# Fitting a minibinder to a terminase small subunit

A phenylalanine sits in the middle of this site on the terminase small subunit from Gammaproteobacteria, surrounded by greasy helical surface with charges at the rim. Facing it is a 93-residue minibinder.

Target: MTEETTLESAPTADPTTTLQADVAAYETIFGELARAMDPAALLKVLTYTLRNAKRIASENQSYDSLEHRRLVARIEALMARAEPEARKQAMTQRNAANHDRKVRAKHQADSKRQREGR

Starting binder: MSKKDKKEIEKIIKDIKKIVKKSGGFKSFSYRFALLLALVIVGLKQLIKTKDKKQKKELKKPLKKALKVLIKQAPGNKELKKALKKILKILES

Computed backbone of the complex, before any changes:
């Protein structure tokens, strides 16, 4: 037995439902931005933000608060995803720079031989 | 994105940093707002420097969504809300 449910018009949302929607919007955007950003830049801002969150929790004596723990967990999860991507990126950039250096050296050597051999 | 647009965004980022300092730093905001604002600032700097059209488009889309969330959730700070709206307008043009 299958029933079709129409979800086209919601009544005025209560405050609890609205708050949960706002939190979900933040969580969705964190993921989308993290996937689109440069991994090295992302790691840098996340490291700074983690330090800032810990400082605020120390000042407010709120280390055990659910909000603080959830934020730290989110930041650490984003960092854990970004670290291997940043390593891959650094390796790719290093390989591309080495290749460009070899190409330039070859062109210089070829040009020198052409002048000297002719 | 034009060179004028890039310069305007850079100016607005500096303004946002001043506004945050005047408000007592990031501790005057909720943790989620502060994190999203930090990500948006860094993402905008990346957007300005990105030359690849496809990568620019892929970054622009979540940045616009993030700006809309920040504007909706701004904590009664009119200067900050104005600055965020200016950037959103540039990205939507």

The structures and all effects on binding come from computer prediction, with nothing measured. Each round mutates the best design so far and is compared with it.

## Round 1: P to N at position 62

Would you expect P to N at position 62 to loosen the binder's hold?

Prediction: Yes, drastically. In the binder's third helix, P62 rests against the target's E32 and L33. With asparagine, no reliable complex emerges, perhaps because a polar amide suits the leucine poorly. P62 stays.

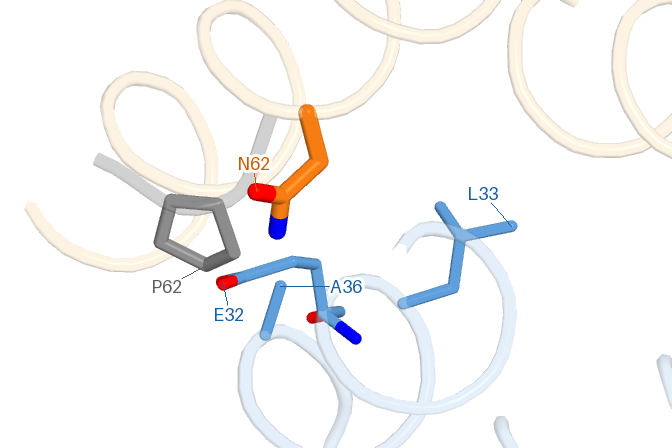
P to N at position 62 near the target's E32, L33 and A36, with the old side chain gray, the new one orange and target residues blue. Throughout, dashed lines are the polar contacts of just the one model drawn; the text goes by what most predictions agree on, which may be fewer bonds.

## Round 2: P to L at position 62

Which way does affinity move with P to L at position 62?

Prediction: Downward. Leucine still meets the target's E32 and L33, but the binder's L59 loses the target's A36. Being nonpolar seems insufficient, and proline's compact shape may matter too. We keep it.

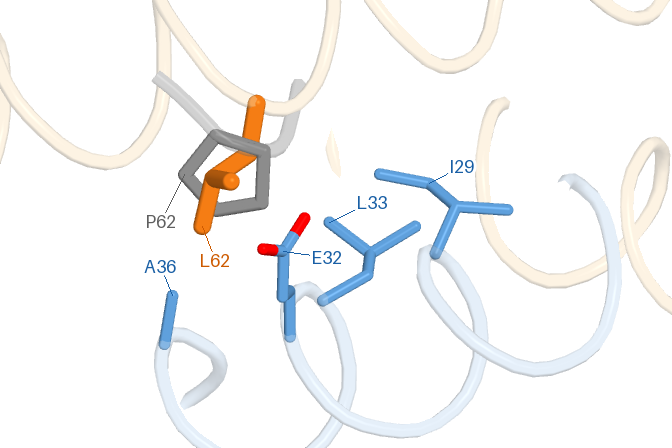
P to L at position 62, with the target's I29, E32, L33 and A36.

## Round 3: K to R at position 27

What would you anticipate from K to R at position 27?

Prediction: Essentially no change in binding. This loop lysine leans on the target's I56. Arginine does too, forming a salt bridge with the target's E59 but approaching its positive R55. Attraction and repulsion may cancel. Lysine remains.

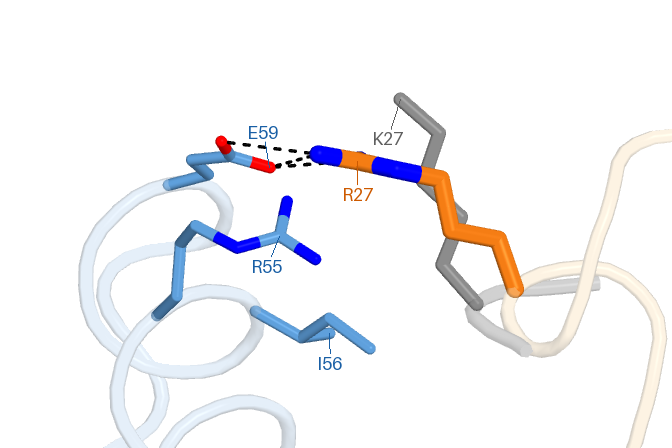
K to R at position 27, with the target's R55, I56 and E59.

## Round 4: Y to F at position 31

Does Y to F at position 31 improve on the best design so far?

Prediction: No, they bind about equally. In the second helix, tyrosine touches the target's I56, E67, H68 and L71. Phenylalanine trades I56 and E67 for T49, A53 and I75. The hydroxyl looks dispensable, but the mutation is not adopted.

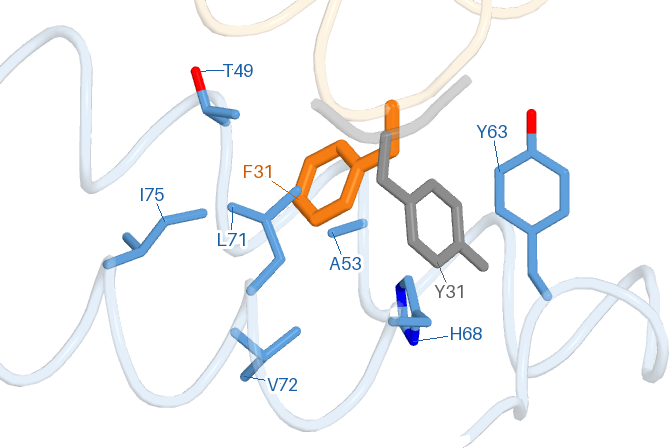
Y to F at position 31, with target residues including T49, A53, H68, L71 and I75.

## Round 5: E to Q at position 58

Should E to Q at position 58 weaken the grip?

Prediction: No, it is unchanged. Either side chain at this third-helix position only grazes the target's A36, so the charge probably matters little. E58 stays.

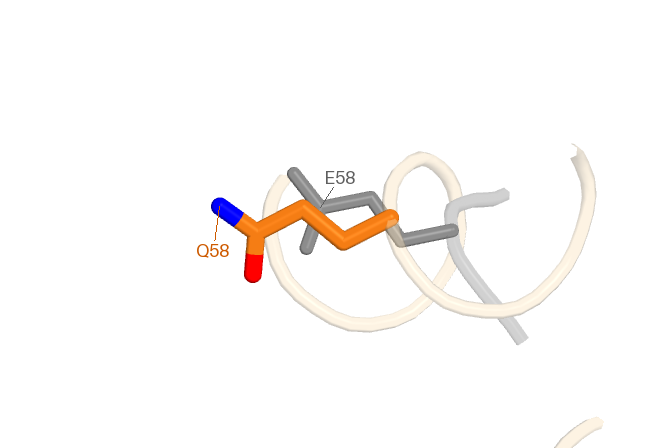
E to Q at position 58, with no target residue near enough to draw.

## Round 6: R to F at position 32, A to L at position 66

Where does affinity go with R to F at position 32 plus A to L at position 66?

Prediction: Steeply downward. The binder's R32, in the second helix, lies along the target's V23, Y26 and F30, while its A66, in the third, skims I29 and L33. The variant finds no dependable placement. Either mutation could cause crowding, and both are dropped.

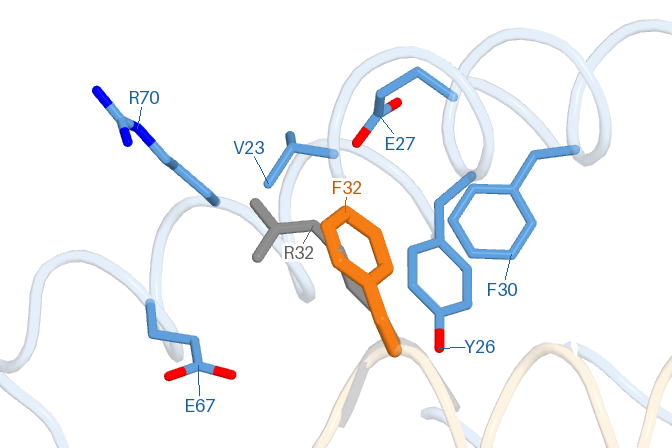
R to F at position 32, overlaid on the earlier design's pose, with target residues including V23, Y26, F30 and E67.

## Round 7: Q to Y at position 46, P to I at position 62

What happens if you try Q to Y at position 46 with P to I at position 62?

Prediction: Binding declines. The binder's Q46, in the second helix, hydrogen-bonds to the backbone of the target's A36 and D38. Tyrosine bonds to D38 but loses the A36 link. Isoleucine keeps proline's partners, while the binder's L36 and L39 slip off the target's F30 and M37, respectively. The blame cannot be divided, and neither mutation is kept.

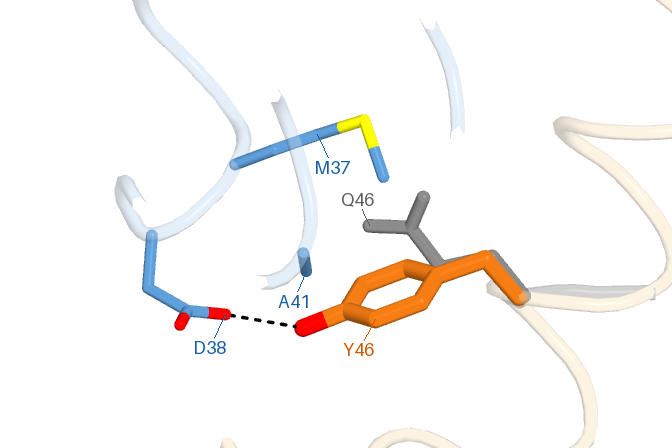
Q to Y at position 46, the old binder overlaid on the new pose, with the target's M37, D38 and A41.

## Round 8: Y to P at position 31

Is Y to P at position 31 a step up?

Prediction: Yes, binding improves. Of tyrosine's target partners, proline retains only L71, while the binder's L39 gains the target's V45. Contacts alone hardly explain this. Proline often suits the start of a helix, and may help the binder settle. P31 is carried forward.

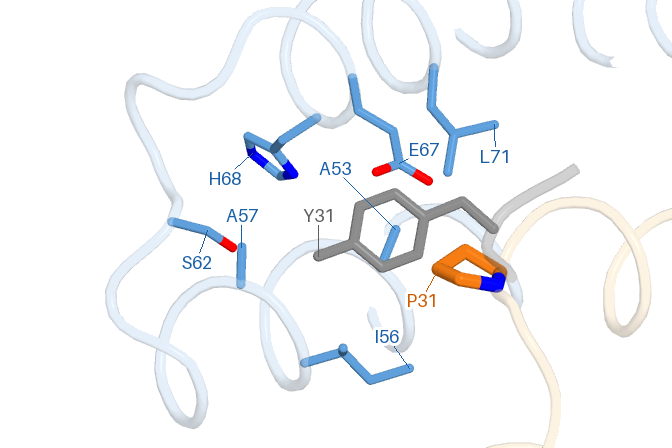
Y to P at position 31, with target residues including I56, E67, H68 and L71.

## Round 9: Q to S at position 46, K to R at position 65

Would Q to S at position 46 with K to R at position 65 loosen the hold?

Prediction: Yes, it loosens. Serine makes no lasting target contact, forfeiting glutamine's backbone hydrogen bonds. In the third helix, arginine preserves lysine's salt bridge to the target's E32. Serine's short reach is the likelier cause, though it is not tested alone. Both are discarded.

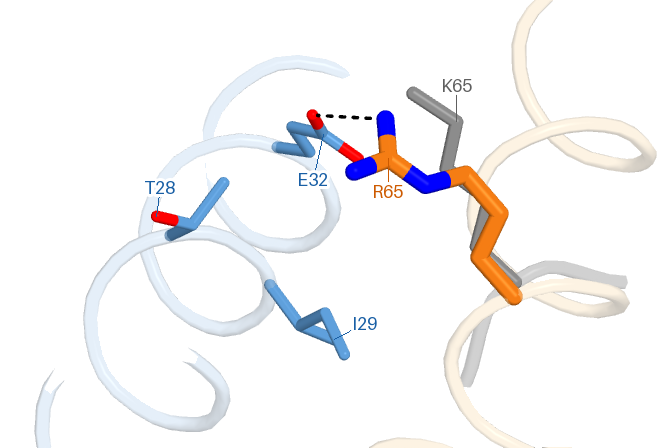
K to R at position 65, with the target's T28, I29 and E32.

## Round 10: R to I at position 32, L to E at position 35

How does affinity shift with R to I at position 32 and L to E at position 35?

Prediction: Downward. In the best design so far, the binder's R32 also touches the target's L71 and forms a salt bridge with E67. Isoleucine loses both, along with V23. One turn along, glutamate pairs with the target's R74 but gives up leucine's I75 contact and puts charge against F30. Either could hurt, and neither is kept.

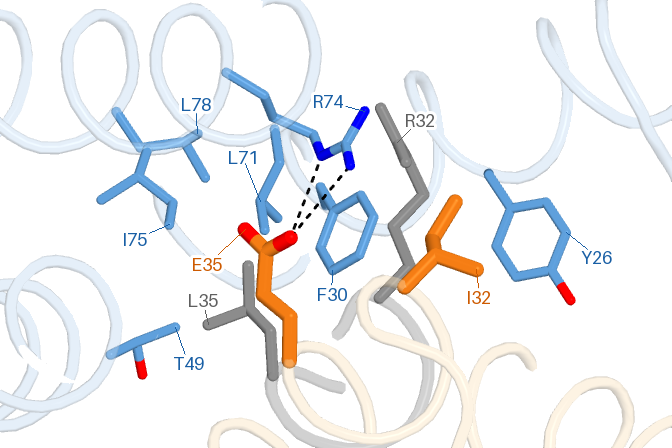
R to I at position 32 and L to E at position 35, with target residues including Y26, F30, R74 and I75.

## Round 11: K to H at position 27

What outcome do you foresee for K to H at position 27?

Prediction: Much the same binding. Lysine by now pairs with the target's E59 while sitting near R55. Histidine sheds both interactions and keeps I56, suggesting that charge buys little here. K27 remains.

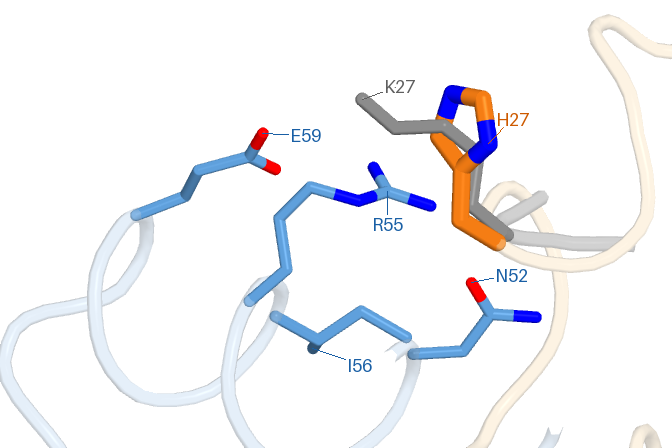
K to H at position 27, with the target's N52, R55, I56 and E59.

## Round 12: F to R at position 33

Does F to R at position 33 beat the best design so far?

Prediction: No, binding is roughly equal. In the second helix, phenylalanine just brushes the target's Y26. Arginine makes fuller contact without evident benefit, so this position seems peripheral. F33 stays.

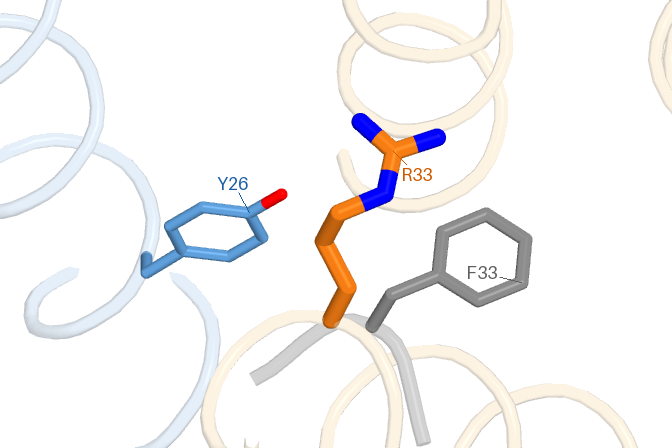
F to R at position 33, with the target's Y26.

## Round 13: K to F at position 27, A to Q at position 38

Would you expect K to F at position 27 with A to Q at position 38 to weaken the hold?

Prediction: No, it tightens. Phenylalanine abandons lysine's charged neighbors and spreads across the target's Y48, T49, N52 and I56. In the second helix, alanine hardly reached the target's V45, whereas glutamine lies against V45 and Y48. Broader coverage of this target helix plausibly helps, though the credit cannot be split. Both are carried forward.

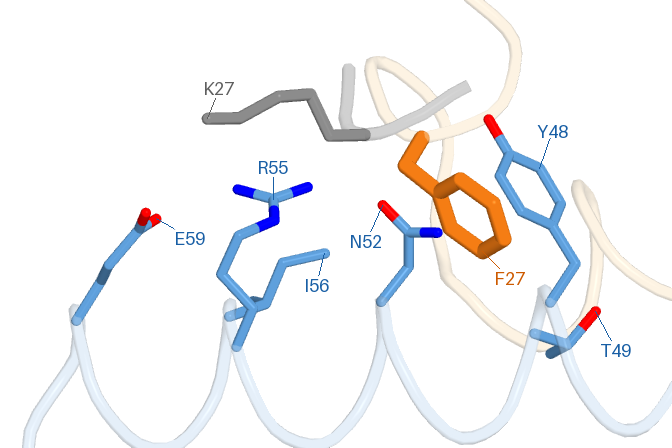
K to F at position 27, with target residues including Y48, T49, N52 and I56.

## Round 14: F to Y at position 27, R to T at position 32

Which direction does affinity take with F to Y at position 27 and R to T at position 32?

Prediction: Sharply downward. Tyrosine loses the target's Y48, and the binder's Q38 leaves V45 and Y48. Threonine hydrogen-bonds to the target's R74 but surrenders V23, L71 and the E67 salt bridge. Arginine's length and charge may be hard to replace, although tyrosine could share the blame. Both are dropped.

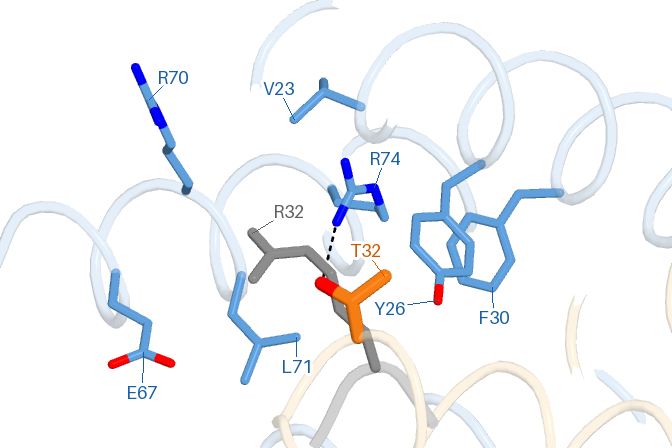
R to T at position 32, with target residues including V23, E67, L71 and R74.

## Round 15: F to M at position 27, V to A at position 42

What would you anticipate from F to M at position 27 with V to A at position 42?

Prediction: A decline in binding. Methionine holds the target's N52 and I56 but misses Y48 and T49. In the second helix, valine sits against the target's M37, which alanine only skims. Thinner packing at either spot could be responsible. Neither is kept.

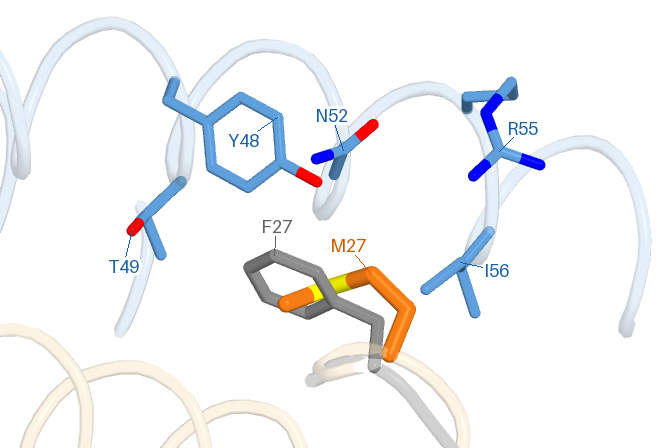
F to M at position 27, with target residues including Y48, T49, N52 and I56.

## Round 16: L to A at position 35, L to V at position 36

Is L to A at position 35 with L to V at position 36 an improvement?

Prediction: No, a large step backward for binding. Both second-helix leucines press on the target's F30. The smaller replacements still reach it, but alanine loses the target's L46 and T49, and valine loses I29. Together they probably underfill the hydrophobic center. The leucines stay.

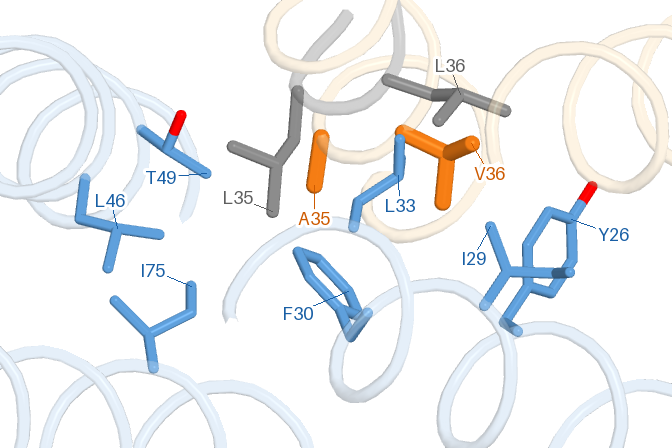
L to A at position 35 and L to V at position 36, with target residues including I29, F30, L46 and T49.

## What this target wants

The best design comes from round 13 and carries F27, P31 and Q38. It is predicted to bind far better than the start, with a confidently modelled interface.

Final binder: MSKKDKKEIEKIIKDIKKIVKKSGGFFSFSPRFALLLQLVIVGLKQLIKTKDKKQKKELKKPLKKALKVLIKQAPGNKELKKALKKILKILES

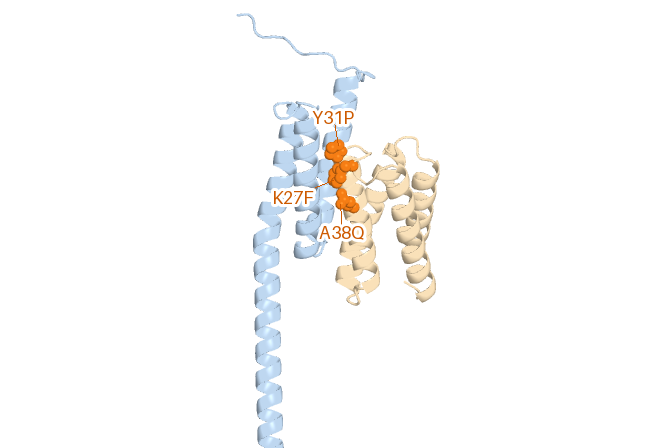
The final complex, with the target pale blue, the binder pale orange and side chains that differ from the start as orange spheres.

The predictions favor a well-filled hydrophobic center, with the binder's L35, L36 and L39 around the target's F30, and its V42 against M37. Beside that, they favor an aromatic F27 together with Q38, covering the target's Y48 region, and compact prolines at binder positions 31 and 62.

Among the binder's polar residues, they favor a long, positive R32 reaching the target's E67 and a Q46 that bonds to the backbone at the target's A36 and D38, although both are only changed in paired mutations. Either lysine or arginine at binder position 65 pairs with the target's E32.

The predictions argue against replacing P62 or R32, shrinking the central leucines, or putting charge at position 35, with the same caution about pairs. Altering charge alone at binder positions 27, 33 or 58 is expected to gain little.